User: A tryptophan sits on a helix in the site I want to bind, on a MoaD/ThiS family protein from Chloroflexota. I have an 86-residue minibinder to start from.

Target: MIEITLKFTGEMWARVGIYQTAFEFEGATLGDLLQTIFARYNVRDLVLDANDQFIFRSGVLVNGRSAKYLGGLAAPIHDGAEVILMRPSIGAM

Starting binder: SLKKMLKSFIKKMKKLMKLLDLSDEVKDLVRRVIAIGNPYVAQAVLTIMEIANKFKKKGNKKKYDEQVDFLREYAEDAIAEYEANQ

Computed backbone of the complex, before any changes:
């Protein structure tokens, strides 16, 4: 069981209604974490496309660094990490 | 309230503009985000700037430069999207 600090920005914050939460999941990777996140928060369409790939410049930041530099969905997530879900959008509405 | 939060975000963004080593281009982008006055955009840009400041304080130039480039990209995209929807 890993506990992380999960932050929602931009449109995700608007949709979820909270900015930050402590969040627990079982597993070891960003993929494991995201599966648990999507089960609780309706934000999958803001992070992954229909092919289960990160949406263009959608940001999943692990300790302030984009997951694309850390192996994408295989990126290791350690206890106490800060994970930020970011998407550059104000007008997709 | 979002209005009170927006004022707080803008105050912090202005402070970080003084603390960060930003090009004139990036400073202009941040000022344009402030002018848009959207609390969700402001919060996202502020988050990126706070992360950049964290790396600057640690002396991690590589991660700082990466984060400033991300700031530029995000702000450009956000401004373009806002302008397209006016």

Reply: That is the target's Trp13, which meets binder Met5, Phe9, Tyr40 and Gln43. Binder helices 3 and 4 supply most of the interface. Every structure and outcome here is computed, not measured.

User: Is E66K a neutral substitution as far as binding goes?

Reply: No, it is predicted to be detrimental. Binder Glu66, on helix 4, forms a salt bridge with target Arg65. Lysine would put like charges together, a plausible cause, though the variant cannot be placed reliably on the target.

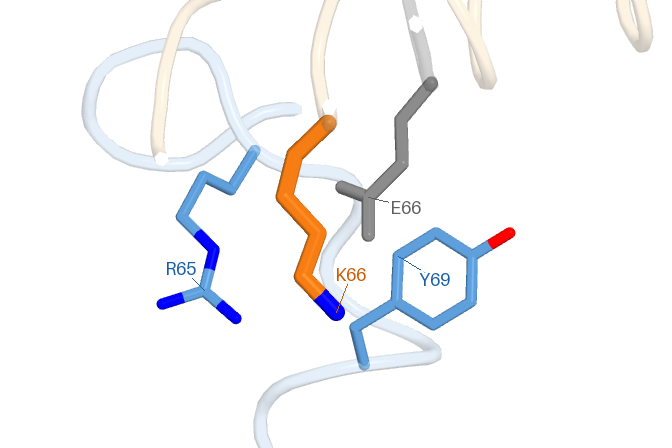
E66K beside target Arg65 and Tyr69, with the old side chain gray, the new one orange and target residues blue. Throughout, dashed lines are the polar contacts of just the one model drawn; the text follows the consensus of the predictions, so the two can differ.

User: Would I51K+E81K be a gain or a loss?

Reply: A predicted loss. Binder Ile51, on helix 3, rests against target Gly64, while Glu81, on helix 4, hydrogen-bonds to the backbone of target Ile90 and Gly91. Lysine may suit neither spot, but the variant's binding geometry is uncertain.

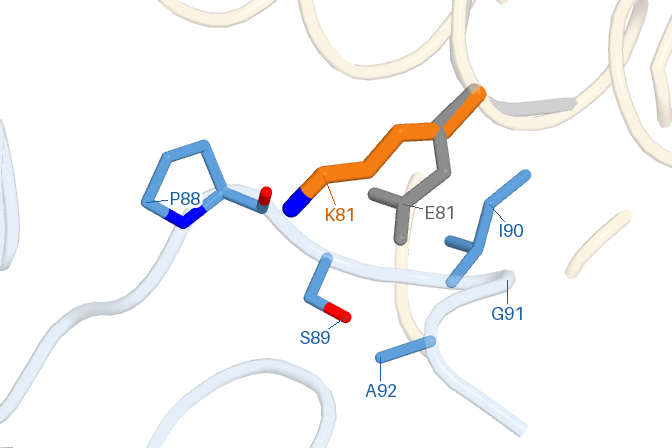
E81K laid onto the earlier design's pose, near target Ser89, Ile90 and Gly91.

User: Is the binder improved by E66V+E73Y?

Reply: It appears not; predicted binding worsens. Binder Glu66 and Glu73 pair with target Arg65 and Arg57 respectively, and uncharged replacements cannot form those salt bridges. That explanation is an inference, since no dependable complex emerges.

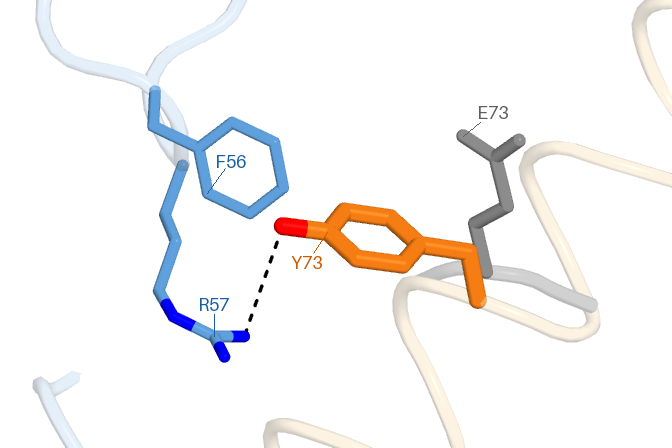
E73Y beside target Phe56 and Arg57.

User: Does Q43L+E73K weaken or strengthen the association?

Reply: It weakens it greatly in the prediction. Binder Gln43, on helix 3, hydrogen-bonds to the backbone of target Phe8 and Gly10, which leucine's side chain cannot do. E73K also reverses the charge facing target Arg57. Either could matter, and the new contacts are unresolved.

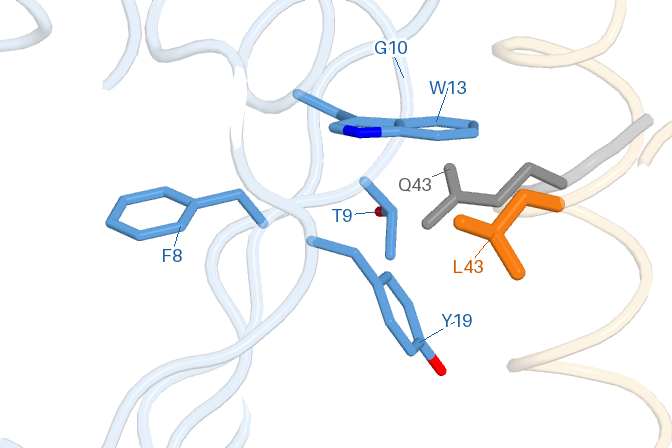
Q43L among target Phe8, Thr9, Gly10 and Trp13.

User: Does A44D+F55W cost us anything?

Reply: No, it gains predicted binding and becomes the current lead. On binder helix 3, Ala44 only grazes the target, whereas Asp44 hydrogen-bonds to target Thr9 and the Gly10 backbone and lies against Met86. Binder Trp55 keeps phenylalanine's contact with target Gly64 and adds a backbone hydrogen bond, which its ring NH can donate. Binder Phe9 and Gln43 let go of target Trp13. This round cannot divide the credit between the substitutions.

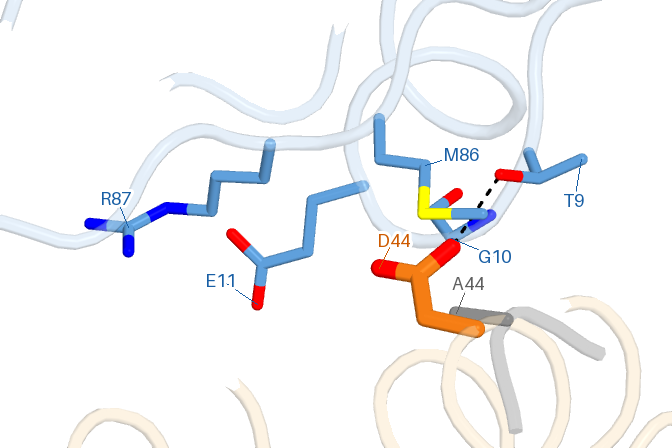
A44D beside target Thr9, Gly10 and Met86.

User: How would you classify T47D+Y74A: affinity-enhancing, affinity-reducing or neutral?

Reply: Strongly affinity-reducing, as modelled. T47D puts a charge against the hydrophobic target Met86, and Y74A removes a ring lying near Met86 and Arg87. Both could leave that patch poorly matched, although there is no trustworthy pose to check.

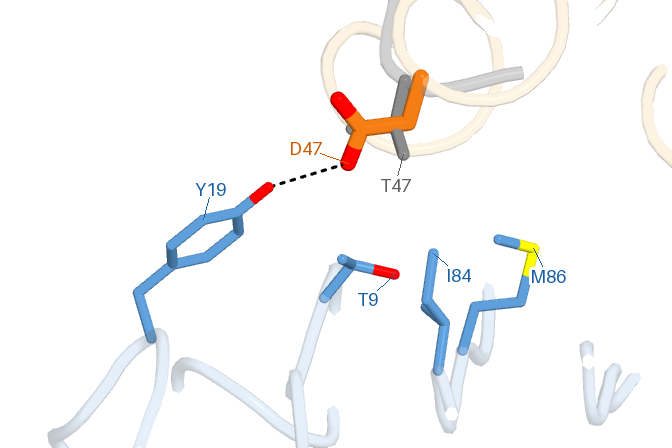
T47D near target Thr9, Ile84 and Met86.

User: Is N53L+K54R a neutral change?

Reply: No, it is computed to be beneficial, and both substitutions join the current lead. On binder helix 3, Lys54 has no stable partner, but Arg54 forms a salt bridge with target Glu82, perhaps through its longer reach. Binder position 53 makes no lasting contact either way, so the bridge is the likelier explanation, though it is not isolated.

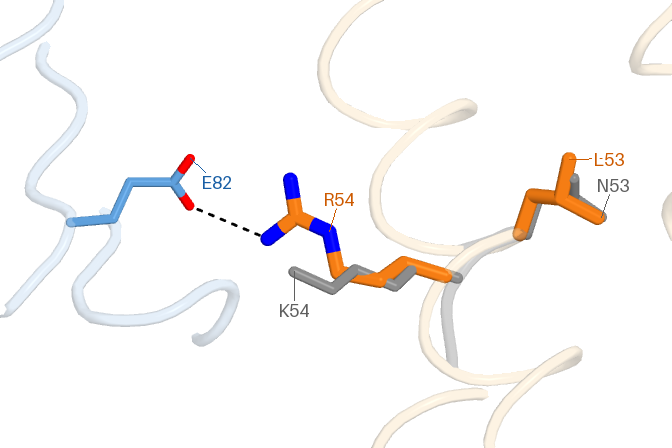
N53L+K54R with target Glu82.

User: Would Y74T+A80Y be a gain or a loss?

Reply: A large predicted loss. Binder Tyr74 covers target Met86 and hydrogen-bonds to the Arg87 backbone, and the shorter threonine does neither. The new binder Tyr80, also on helix 4, reaches target Met93, which apparently does not compensate.

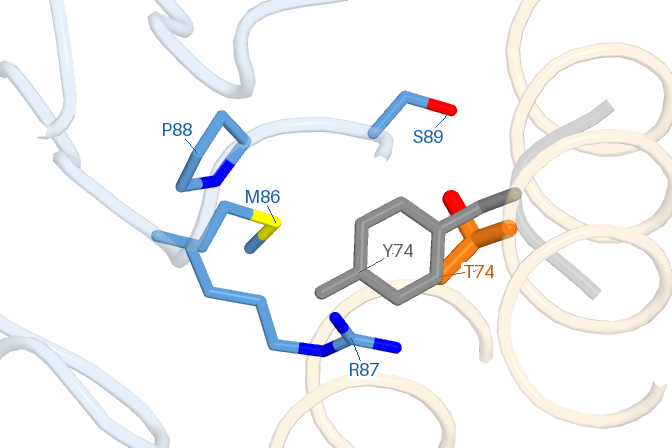
Y74T beside target Met86, Arg87, Pro88 and Ser89.

User: Is the current lead improved by D44A?

Reply: It appears not; modelled binding worsens sharply. Alanine gives up the hydrogen bonds to target Thr9 and Gly10 and only brushes Met86. This reversion isolates binder Asp44 as important, probably because its short carboxylate accepts those bonds. Binder Gln43 regains target Trp13 without rescuing the design.

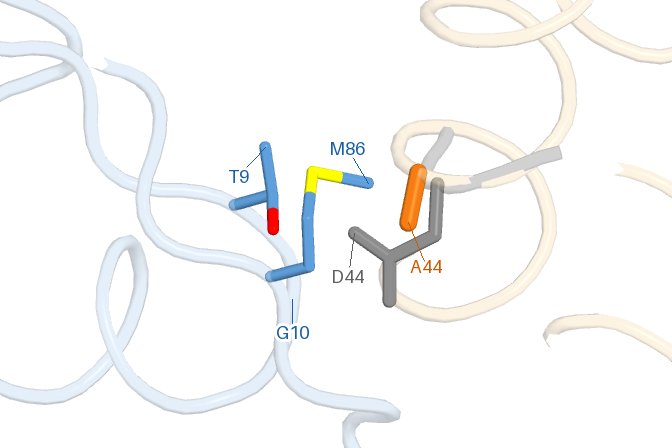
D44A beside target Thr9, Gly10 and Met86.

User: Does Q43S+D77H weaken or strengthen the association?

Reply: It is expected to weaken it greatly. Binder Ser43 keeps the hydrogen bond to target Gly10, but His77, on helix 4, loses aspartate's salt bridge with target Arg57. The binder shifts: helix 1 gains contact with target Trp13 and Tyr19, while binder Ile51 and Trp55 leave target Gly64. Either substitution could drive the movement.

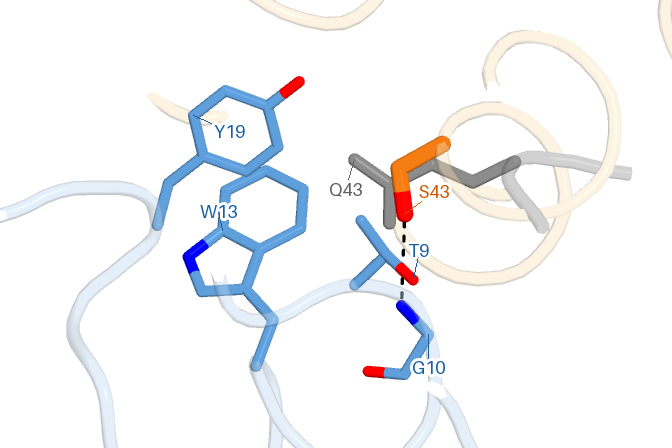
Q43S among target Thr9, Gly10, Trp13 and Tyr19.

User: Does D44A+W55F cost us anything?

Reply: Yes, a great deal of predicted binding. The hydrogen bonds these positions make to target Thr9, Gly10 and Gly64 disappear, though binder Phe55 still touches that last glycine. Since D44A alone is already very damaging, the separate worth of binder Trp55 stays unclear.

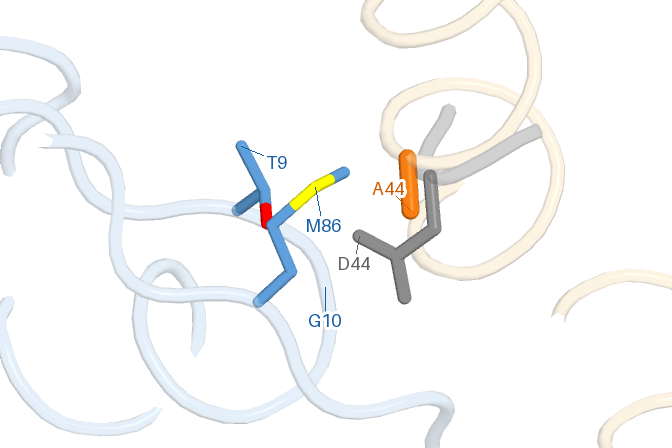
D44A, from the paired substitution, with target Thr9, Gly10 and Met86.

User: How would you classify Q67M?

Reply: Affinity-enhancing in the prediction, so it enters the current lead. Binder Gln67, on helix 4, only skims target Leu61 and Gly64. Methionine settles against target Arg65, and binder Phe70 gains contact with target Ser66. A flexible nonpolar side chain plausibly suits the hydrocarbon stretch of the arginine, leaving its charged tip available to binder Glu66.

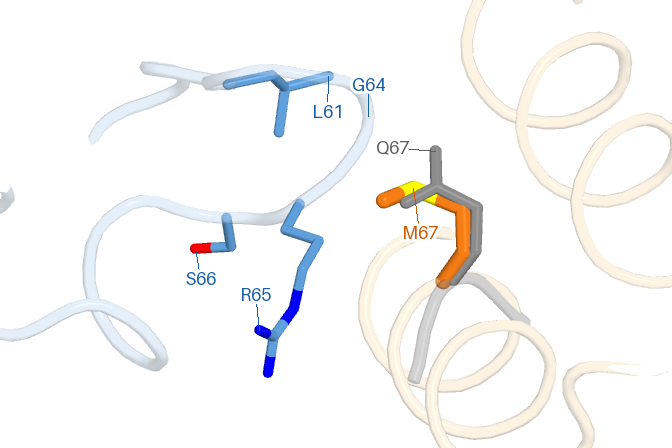
Q67M among target Leu61, Gly64, Arg65 and Ser66.

User: Is F70W+D77L neutral for binding?

Reply: No, it is predicted to be highly detrimental. Binder Trp70 spreads over target Ser58, Gly59, Leu61 and Met86, where phenylalanine meets Leu61 and Ser66. Binder Leu77 touches target Ser89 and Gly91 but forfeits the Arg57 salt bridge. The lost charge pair may outweigh the added packing, or the larger ring may fit poorly.

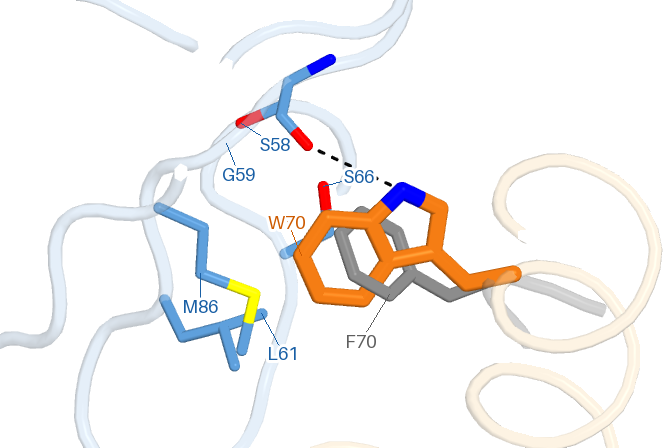
F70W among target Ser58, Gly59, Leu61, Ser66 and Met86.

User: Would I36V+I51V be a gain or a loss?

Reply: Neither one, as computed, so the current lead stays. Binder Val36, on helix 2, loses isoleucine's contact with target Met93, while binder Val51 still reaches target Gly64. Slightly smaller branched side chains seem tolerable here.

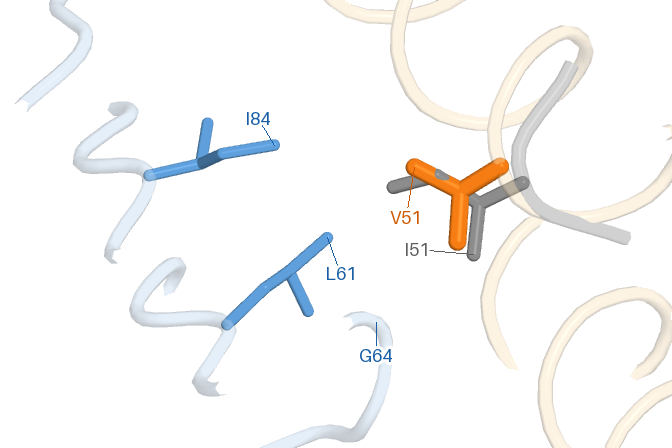
I51V beside target Leu61, Gly64 and Ile84.

User: Is the binder improved by I51M+E81M?

Reply: It appears not; predicted binding worsens. Binder Met51 adds target Leu61 and Ile84 to the Gly64 contact, and binder Met81 touches target Ile90 as glutamate does. The contacts do not explain the decline.

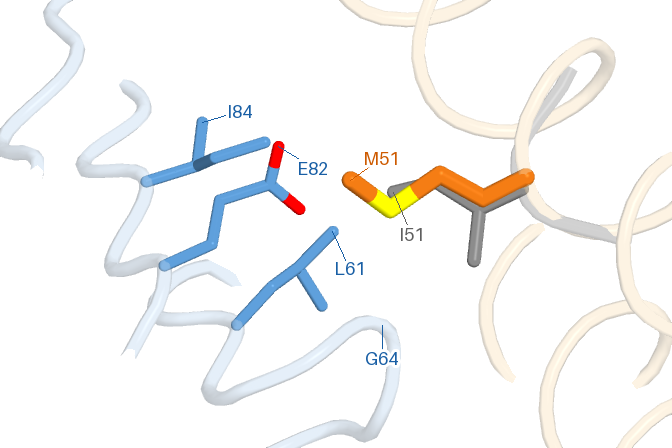
I51M among target Leu61, Gly64, Glu82 and Ile84.

User: Does D69P weaken or strengthen the association?

Reply: It does neither in the prediction, and is not kept. Binder Asp69 scarcely reaches target Lys68 and Tyr69, and proline has no lasting contact. Proline can strain a helix, and nearby helix 4 contacts do drop away, including binder Met67 with target Arg65, so the contacts leave the unchanged outcome partly unexplained.

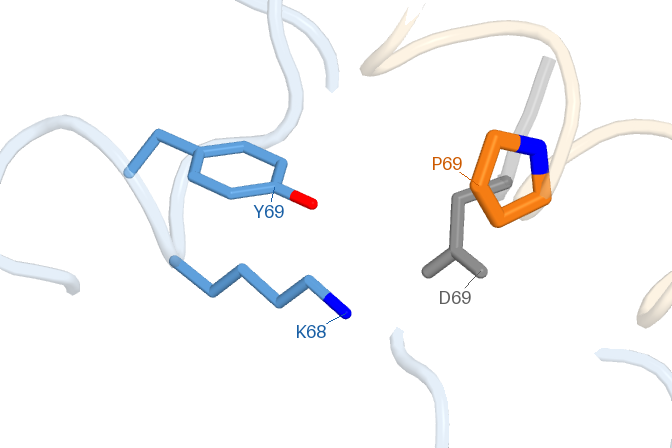
D69P near target Lys68 and Tyr69.

User: Does E81D+Y82E cost us anything?

Reply: No cost; modelled binding holds, and the current lead is unchanged. The shorter binder Asp81 nearly loses target Ile90, and binder Glu82 gives up tyrosine's contact with target Met93. Packing at this end of helix 4 seems to contribute little.

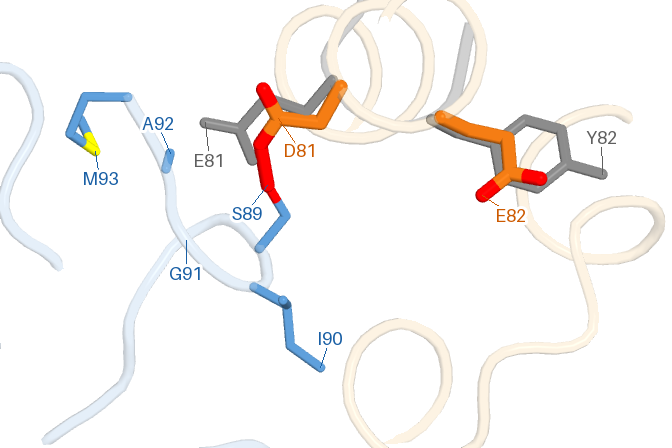
E81D+Y82E near target Ile90, Gly91 and Met93.

User: How would you classify E66I?

Reply: Strongly affinity-reducing, by prediction. Binder Glu66 pairs with target Arg65 and leans on Tyr69. Isoleucine loses the salt bridge and most of the tyrosine contact, while binder Met67 and Phe70 come away from target Arg65 and Leu61 respectively. Together with the lysine and valine variants, this suggests the position needs its negative charge.

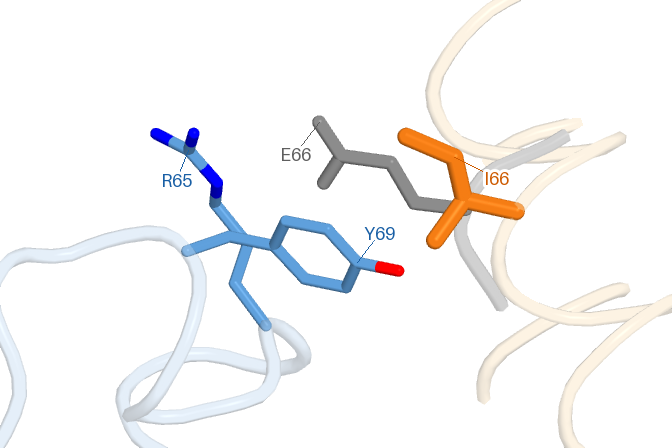
E66I beside target Arg65 and Tyr69.

User: Is Y40K+Y74F a neutral change?

Reply: Yes, it is predicted to be neutral, and is not carried forward. Binder Lys40, on helix 3, loses tyrosine's contact with target Trp13 but gains a salt bridge with Glu11, possibly an even trade. Binder Phe74 retains target Met86 and Ser89 while losing Pro88. Set against the alanine and threonine variants, this suggests the ring matters more than the hydroxyl.

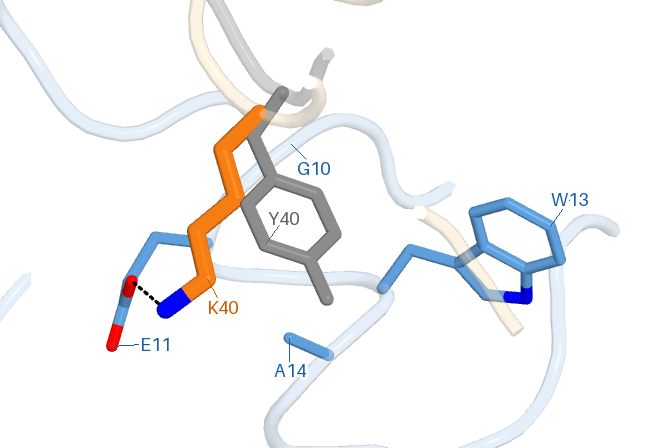
Y40K among target Gly10, Glu11, Trp13 and Ala14.

User: Which design is best overall?

Reply: The one carrying A44D+N53L+K54R+F55W+Q67M. It is predicted to bind far better than the start, with a confidently modelled interface.

Final binder: SLKKMLKSFIKKMKKLMKLLDLSDEVKDLVRRVIAIGNPYVAQDVLTIMEIALRWKKKGNKKKYDEMVDFLREYAEDAIAEYEANQ

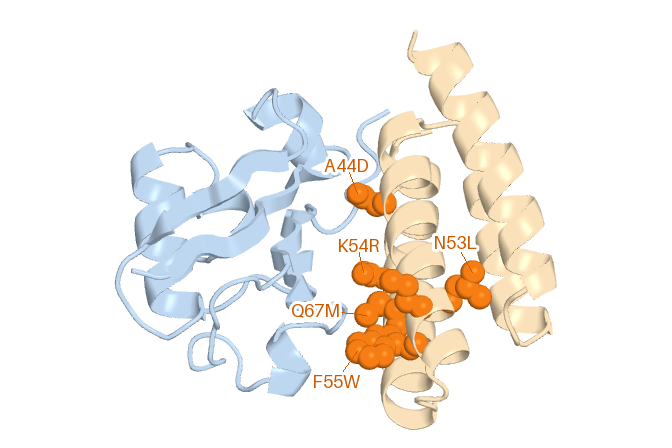
The whole final complex, with the target pale blue, the binder pale orange and side chains that differ from the start as orange spheres.

User: What does this target want from a binder?

Reply: The predictions favor three binder residues most clearly, each supported by a single substitution: Asp44 to hydrogen-bond with target Thr9 and Gly10, Glu66 to pair with target Arg65, and the nonpolar Met67 to lie along that same arginine.

Paired substitutions give less certain support for an acid at binder 73 and 77 facing target Arg57, an aromatic ring at binder 74 over target Met86, and binder Arg54 opposite target Glu82. Around target Gly64, they favor a branched hydrophobic residue at binder 51 and a hydrogen-bonding tryptophan at 55.

The predictions disfavor removing or reversing the acids at binder 44, 66, 73 and 77, dropping the ring at 74, and probably placing charge at 47 or 51. Binder 36, 40, 69 and 82 look more forgiving. Extra contact alone, even with target Trp13, does not reliably help: the favored designs add packing while keeping their key hydrogen bonds and salt bridges.